# Replacements in a minibinder against a bacterial DRTGG domain protein

The starting design is a 78-residue minibinder that rests two helices and some neighbouring strand residues against its target, a bacterial DRTGG domain-containing protein.

Target sequence: MLLRDIVPLLDAVVLSGRRWLDIDIGRAFSSDLMSDVLAFSPEGTLLLTGLTNIQVVRTCEISGICAVLFVRGKVPGQQVIELAEQFNLPLLACNYSMFEASGRLFQSGVKGCR

Starting design: QDHNVDRRVEREGGYIRFIAEVDDDEAELVVSADFFADLAAEVAERNGTSDEESARSVAELLFSHLIRRGRRIIIRIQ

Computed backbone of the complex, before any changes:
């Protein structure tokens, strides 16, 4: 599915990176542990997280995460958004919990990272 | 094909440089010491590993990404 399709699926808002909404999302990883993101997320993975700190964006750049969806209505601060823009990393937010957001994506054909 | 891989770590001014050389090609990743320490603390807590074991695990993860992505990771991450 395309990243833009997540917007109506999860009633998500686009925080930044609107030019990248046509990237294909085939895999997702849901975690609040950045070491697990590094260990288990292949390049091109969508990250779902409840963390909004700068370490999220740093980890994503290293691992090659292609987009971040913040869950539970979490929205990162402006410094985080600005760094994500520098890395060409689109950021979205939704009000669903991590489990519900993950479940809706999985039912839509997005796979996990095992 | 794990032979011919040289790995170096250099610490300087609050940064850590991870350098990998594969068959005369060189790639590097520069991260802040605080970023590295945060990841190592996460691993130590999750796995119950020593500080040294945890730091080695994080370095191994960072090197795996560096080697896979090659020269695409030439950004200082603070």

Binder residues L29, F35, L39, L61 and L62 cover a mostly helical target surface that includes M34, L38, A39 and I62. Around them, binder D38 hydrogen bonds to target Q55, binder E42 to target S35 and the adjacent backbone, and binder R46 pairs with target D36.

All structures and binding effects here come from computer models, not from measurements. Each round makes replacements in the binder and is compared with the parent sequence, the best design up to that point.

## Round 1: L29->F + V30->A

Q: What does L29->F + V30->A do in strand 3?

A: The pair is predicted to be deleterious. Binder L29 lies against target I62, and the bulkier phenylalanine fails to hold that contact. Position 30 has no steady contact with either side chain, though alanine could affect the binder's own packing. The parent sequence is kept.

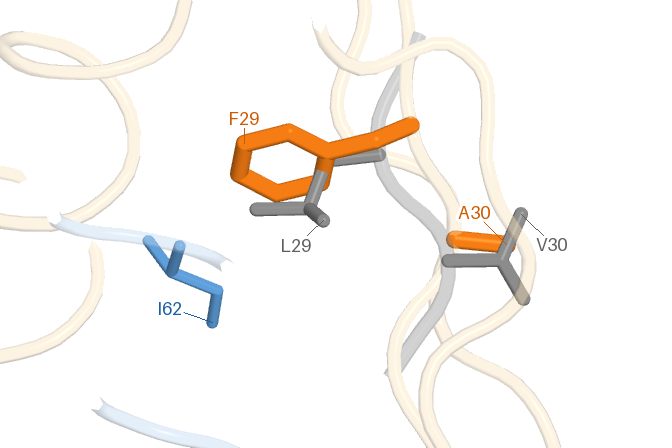
L29->F + V30->A near target I62, with old side chains in gray, new ones in orange and target residues in blue. Only one of the repeated predictions is pictured each time, with dashes for its possible hydrogen bonds; the text goes by what most predictions agree on, which may be fewer bonds.

## Round 2: L39->F

Q: How does L39->F fare in helix 2?

A: Predicted affinity decreases. The leucine touches target M34 and L38, and the ring extends this to S35 and T59. Binder F35 loses its own contact with target T59, however, suggesting that the larger side chain crowds a neighbour. Leucine stays.

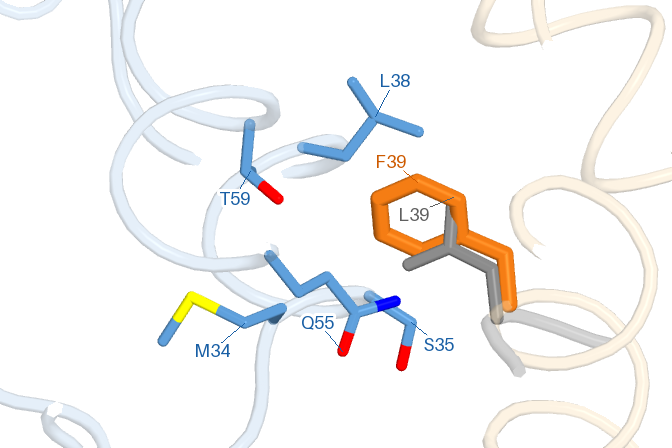
L39->F with target M34, S35, L38 and T59.

## Round 3: E42->D + R46->Y

Q: What follows from E42->D + R46->Y, further along helix 2?

A: The combination is predicted to be neutral. The shorter aspartate gives up the hydrogen bonds to target S35 and the M34 and S35 backbone, while tyrosine trades the salt bridge with target D36 for packing on L33. New nonpolar contact may offset the polar losses. Neither replacement is adopted.

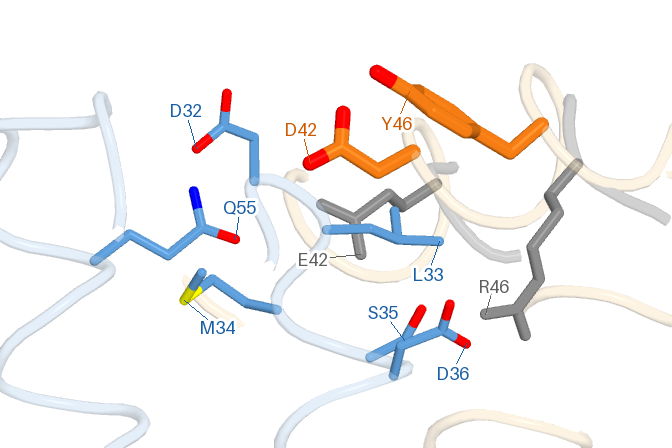
E42->D + R46->Y with target L33, M34, S35 and D36.

## Round 4: F35->Y + H65->A

Q: What happens with F35->Y + H65->A, in helices 2 and 3?

A: The modelled interface improves. Tyrosine keeps the ring against target Q55, R58 and I62, and its hydroxyl adds a hydrogen bond to T59. Alanine only grazes target L38 and I62, giving up the histidine's packing and its hydrogen bond to the L38 backbone. Binder R68 takes over that bond, and binder R69 settles against target E43.

Either the new hydroxyl or the room freed at position 65 could be responsible. Both replacements enter the parent sequence.

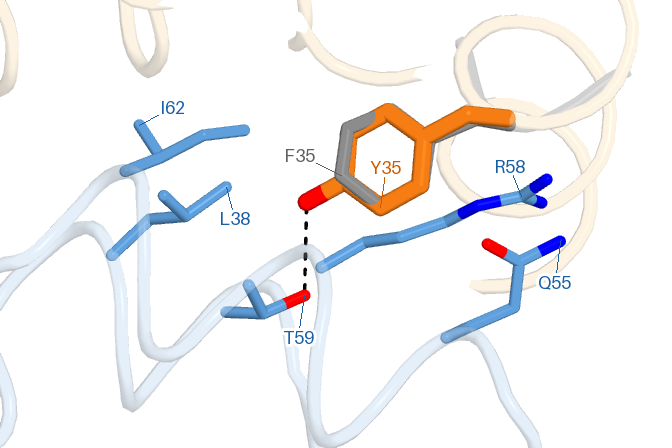
F35->Y with target Q55, R58, T59 and I62.

## Round 5: L29->F + S32->G

Q: Where does L29->F + S32->G in strand 3 leave the design?

A: It is expected to be a weaker binder. This time phenylalanine does lie against target I62, while glycine loses the serine's faint contact with target R58. These small differences explain little, although glycine may loosen the backbone. The parent sequence stands.

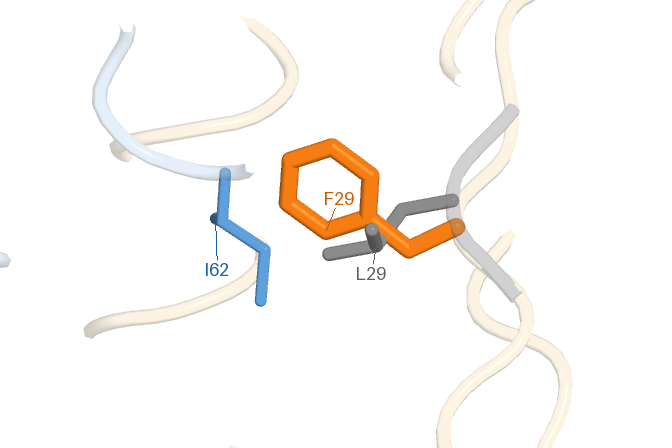
L29->F beside target I62.

## Round 6: R46->K + I74->R

Q: What is the effect of R46->K + I74->R, in helix 2 and strand 4?

A: Predicted affinity decreases sharply. Lysine preserves the salt bridge to target D36 and exchanges packing on L33 for a hydrogen bond to S35. Position 74 has no steady target contact before or after, yet binder L29 leaves target I62 and binder I77 leaves target R58. A charge in place of isoleucine may disturb the strands that position them. The pair is dropped.

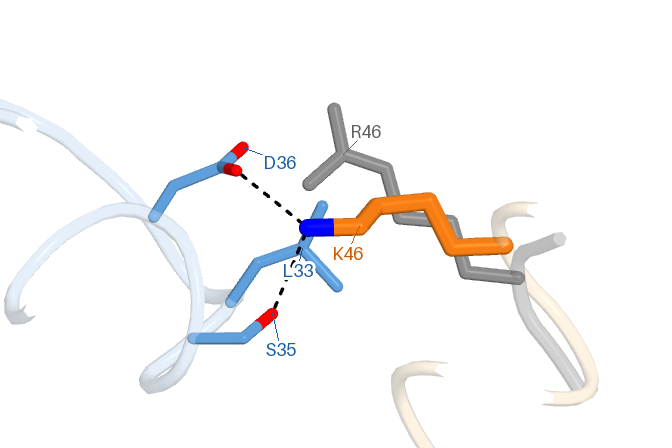
R46->K with target L33, S35 and D36.

## Round 7: Y35->W

Q: How does the design respond to Y35->W?

A: It becomes a much poorer predicted binder. Tryptophan still covers target Q55, R58 and I62, but hydrogen bonds to Q55 instead of T59. Binder D38 loses its own bond to target Q55, and binder I77 comes away from target F87. The double ring seems to fit this site badly, and tyrosine stays.

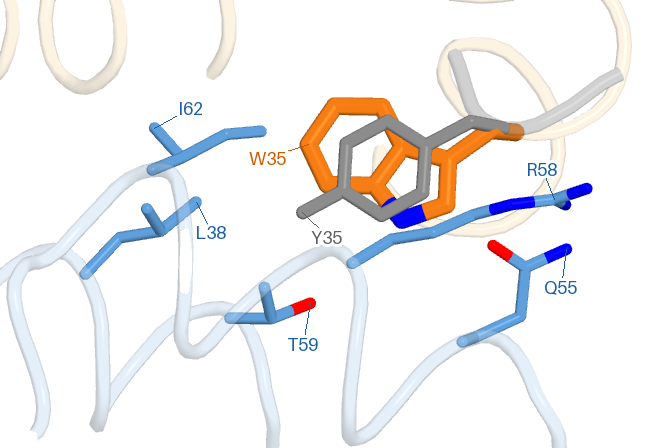
Y35->W with target Q55, R58, T59 and I62.

## Round 8: L62->Y + R69->P

Q: What comes of L62->Y + R69->P in helix 3?

A: The modelled interface deteriorates severely, and the variant cannot be placed reliably on the target. In the parent sequence, binder L62 sits against target L38 and I62, while binder R69 pairs with target E43 and bonds to the E61 and I62 backbone. Tyrosine may be too large, and proline can neither make those bonds nor sit easily in a helix. Both are discarded.

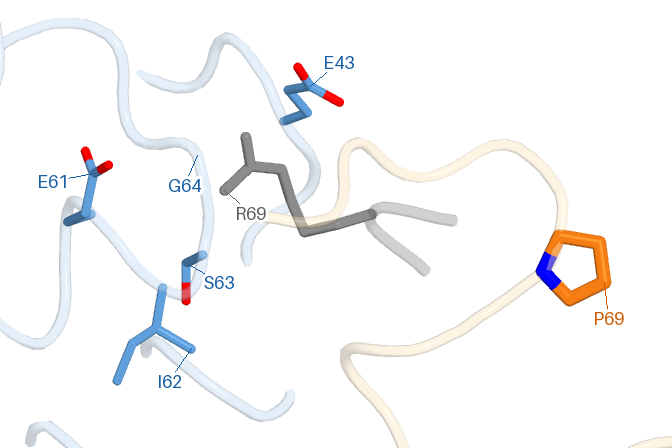
R69->P laid onto the parent sequence's pose, with target E43, E61 and I62.

## Round 9: V31->Y + I77->L

Q: What about V31->Y + I77->L, in strand 3 and the terminal loop?

A: This pair is predicted to be strongly deleterious, and again no trustworthy binding pose emerges. Binder V31 only brushes target I62, whereas binder I77 lies against target R58, E61, I62 and F87. Valine to tyrosine is the larger change in size, but without a pose the cause remains open. Nothing is carried forward.

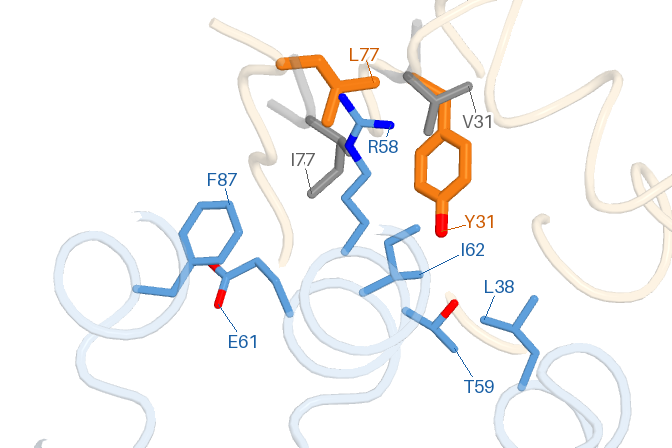
V31->Y + I77->L laid onto the parent sequence's pose, with target R58, E61, I62 and F87.

## Round 10: E42->D + A65->G

Q: How does E42->D + A65->G compare with the parent sequence?

A: The variant is expected to be a far weaker binder. Aspartate touches target L33 but again loses the hydrogen bonds around M34 and S35. Glycine keeps only a trace of contact with target I62, and may destabilize helix 3. Since E42->D was tolerated alongside R46->Y, either glycine does much of the harm or that tyrosine was compensating. The pair is set aside.

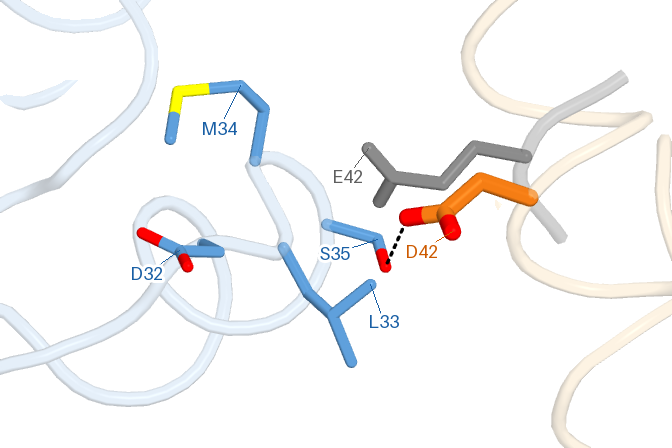
E42->D with target D32, L33, M34 and S35.

## Round 11: R46->K

Q: What does R46->K do by itself?

A: Predicted affinity is essentially unchanged. Lysine again leaves target L33, bonds to S35 and keeps the salt bridge with D36, so either positive side chain appears to serve. This points to I74->R, alone or in combination, as the source of the loss in round 6. Arginine is retained.

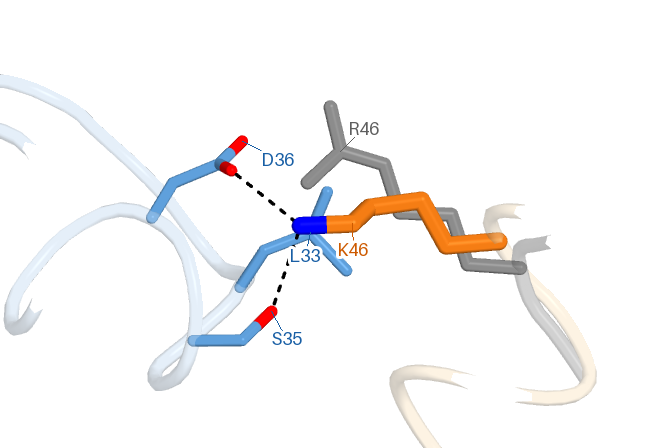
R46->K with target L33, S35 and D36.

## Round 12: E45->A

Q: What is the result of E45->A in helix 2?

A: The replacement is predicted to be neutral. Neither side chain makes steady contact with the target, and alanine suits a helix, so there is probably little to disturb. The parent sequence remains as it is.

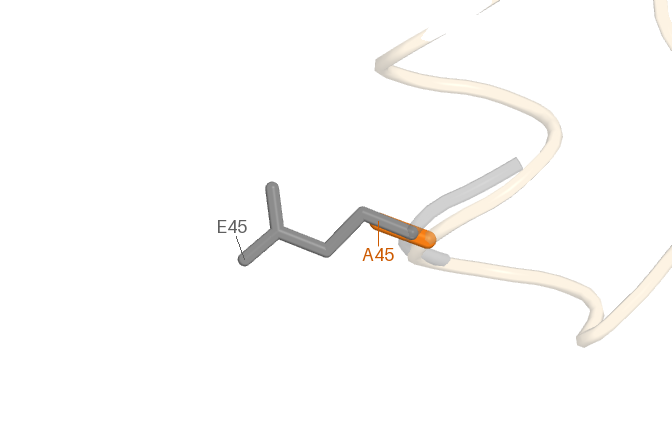
E45->A, with no target residue near enough to draw.

## Round 13: L29->Y + I77->E

Q: How does L29->Y + I77->E turn out?

A: The modelled interface deteriorates greatly. Tyrosine stays against target I62 and adds a hydrogen bond to its backbone. Glutamate forms a salt bridge with target R58 but abandons the isoleucine's packing on E61, I62 and F87. The new polar bonds may not repay the cost of burying polar groups and losing nonpolar contact. Both replacements are rejected.

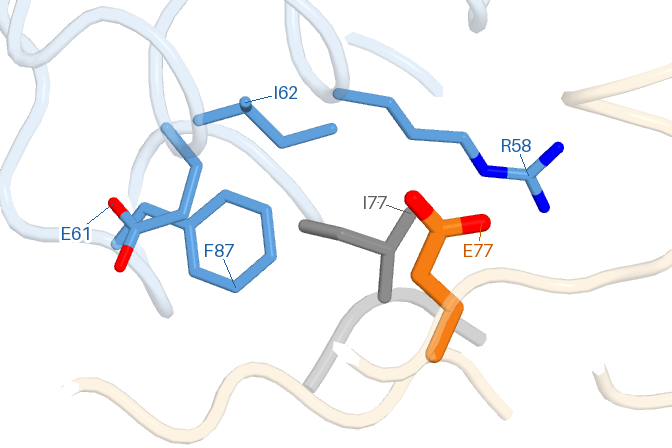
I77->E with target R58, E61, I62 and F87.

## Round 14: D34->M + Y35->W

Q: What does D34->M + Y35->W bring to helix 2?

A: The result is a far poorer predicted binder. Binder D34 forms a salt bridge with target R58, whereas methionine finds no steady partner. Tryptophan again bonds to target Q55 in place of T59. Y35->W alone already causes a large predicted loss, so the cost of removing the salt bridge is unclear. Neither is kept.

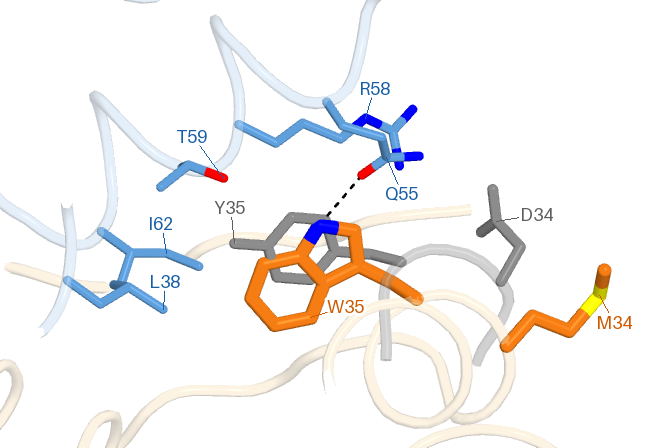
D34->M + Y35->W with target Q55, R58, T59 and I62.

## Round 15: L39->F + L62->F

Q: What happens under L39->F + L62->F, in helices 2 and 3?

A: Predicted affinity decreases steeply. The rings touch the same target residues as the leucines: M34, S35 and L38 from position 39, and L38 and I62 from position 62. Contacts alone therefore do not explain the loss, though extra bulk around target L38 is a plausible cause and agrees with round 2. The leucines remain.

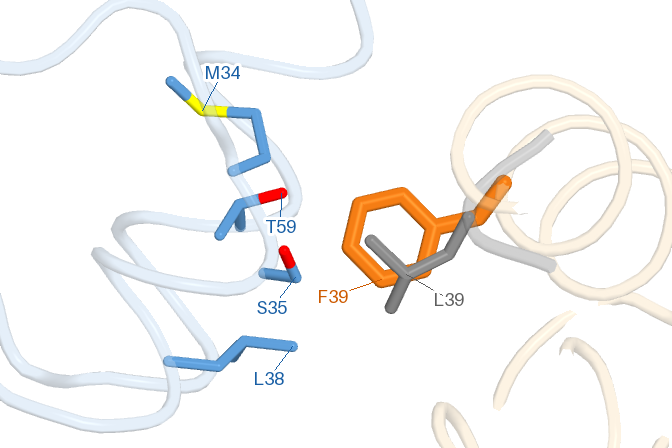
L39->F with target M34, S35, L38 and T59.

## Round 16: I19->S

Q: What is the effect of I19->S in strand 2?

A: The modelled interface is about as good as before. Neither isoleucine nor serine holds a contact with the target, which probably accounts for the tolerance, although this says little about the stability of the binder's fold. The replacement is not taken up.

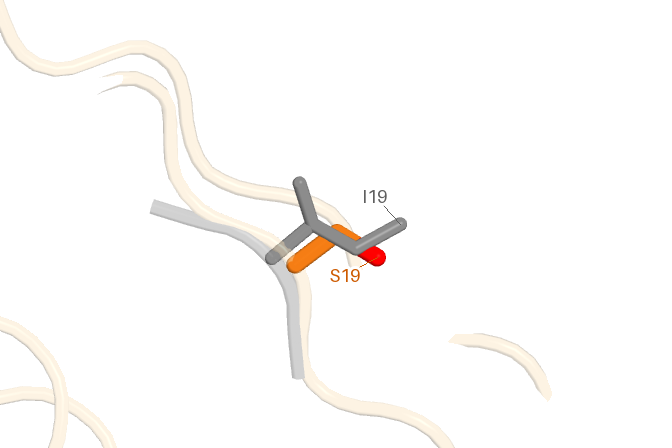
I19->S, with no target residue near enough to draw.

## Round 17: S32->D

Q: How does S32->D fare in strand 3?

A: It is predicted to be highly deleterious. Serine merely grazes target R58, and aspartate forms a salt bridge with it. Meanwhile binder L29 comes off target I62, and binder R69 loses its packing on target E43 and its bond to the I62 backbone. The new charge pair may pull the binder out of its better seating. Serine stays.

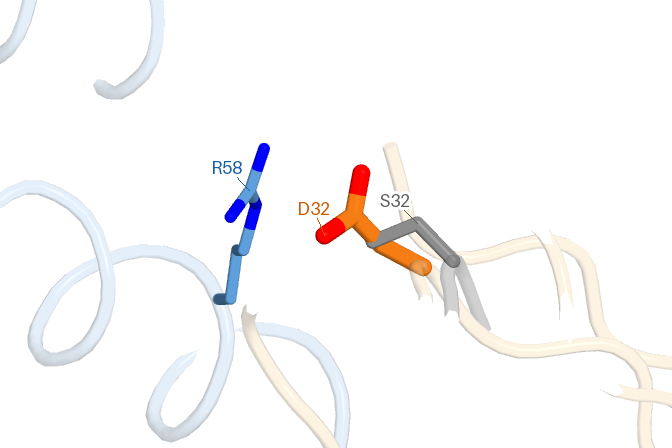
S32->D beside target R58.

## Round 18: S32->P

Q: And what does S32->P do at the same position?

A: This variant is expected to be a stronger binder. Proline touches target R58 as lightly as serine does, and binder R46 gains a hydrogen bond to target S35. That bond is an incomplete explanation, since lysine makes one in round 11 without benefit. Proline may instead stiffen the backbone just ahead of helix 2. It joins the parent sequence.

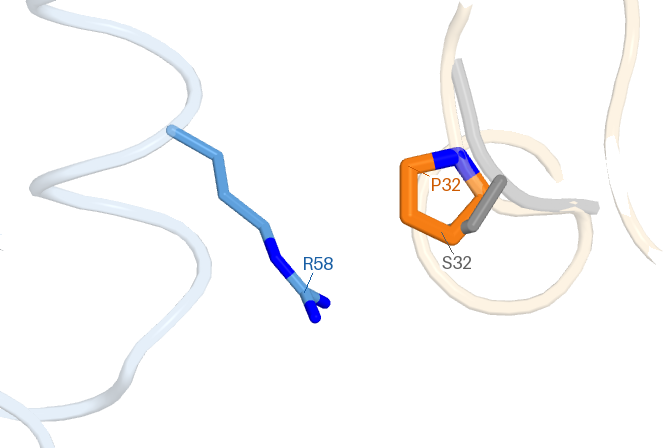
S32->P beside target R58.

## The final design

The best design overall carries S32->P + F35->Y + H65->A. It is a far better predicted binder than the starting design, and its interface is modelled with confidence.

Final sequence: QDHNVDRRVEREGGYIRFIAEVDDDEAELVVPADYFADLAAEVAERNGTSDEESARSVAELLFSALIRRGRRIIIRIQ

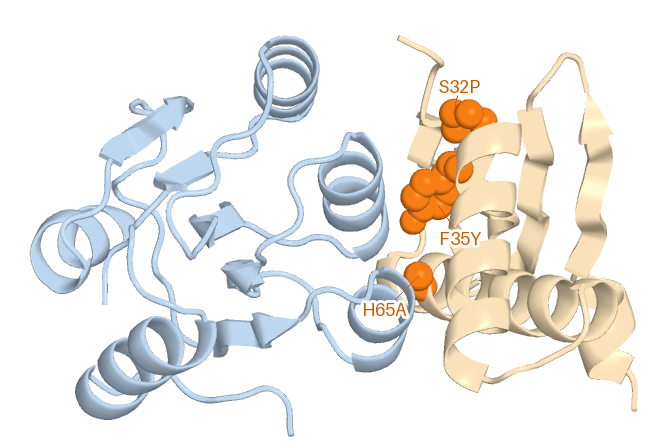
The final complex, with the target in pale blue, the binder in pale orange and side chains that differ from the start as orange spheres.

## What this target wants from a binder

The predictions favor medium-sized aliphatic side chains over target L38 and I62, supplied by binder L29, L39, L61, L62, I73 and I75. Every variant with an aromatic ring at 29, 39 or 62 does worse, though only L39->F is tried alone. At binder position 35 they favor tyrosine, which lies against target Q55, R58 and I62 and bonds to T59, together with alanine at 65. Proline is preferred at 32.

Polar residues surround this centre in the final model. Binder D34 and D38 engage target R58 and Q55, and binder E42 bonds around target S35. Arginine or lysine at binder position 46 meets target D36. Binder R68 reaches the target's L38 backbone, and binder R69 and R71 pair with target E43 and E61.

The predictions argue against tryptophan at binder position 35 and aspartate at 32. Less certainly, because these come in pairs, they disfavor glycine or proline in helix 3 and charges at 74 or 77. On this surface, a new salt bridge or hydrogen bond is no assurance of predicted gain when existing packing is lost along with it.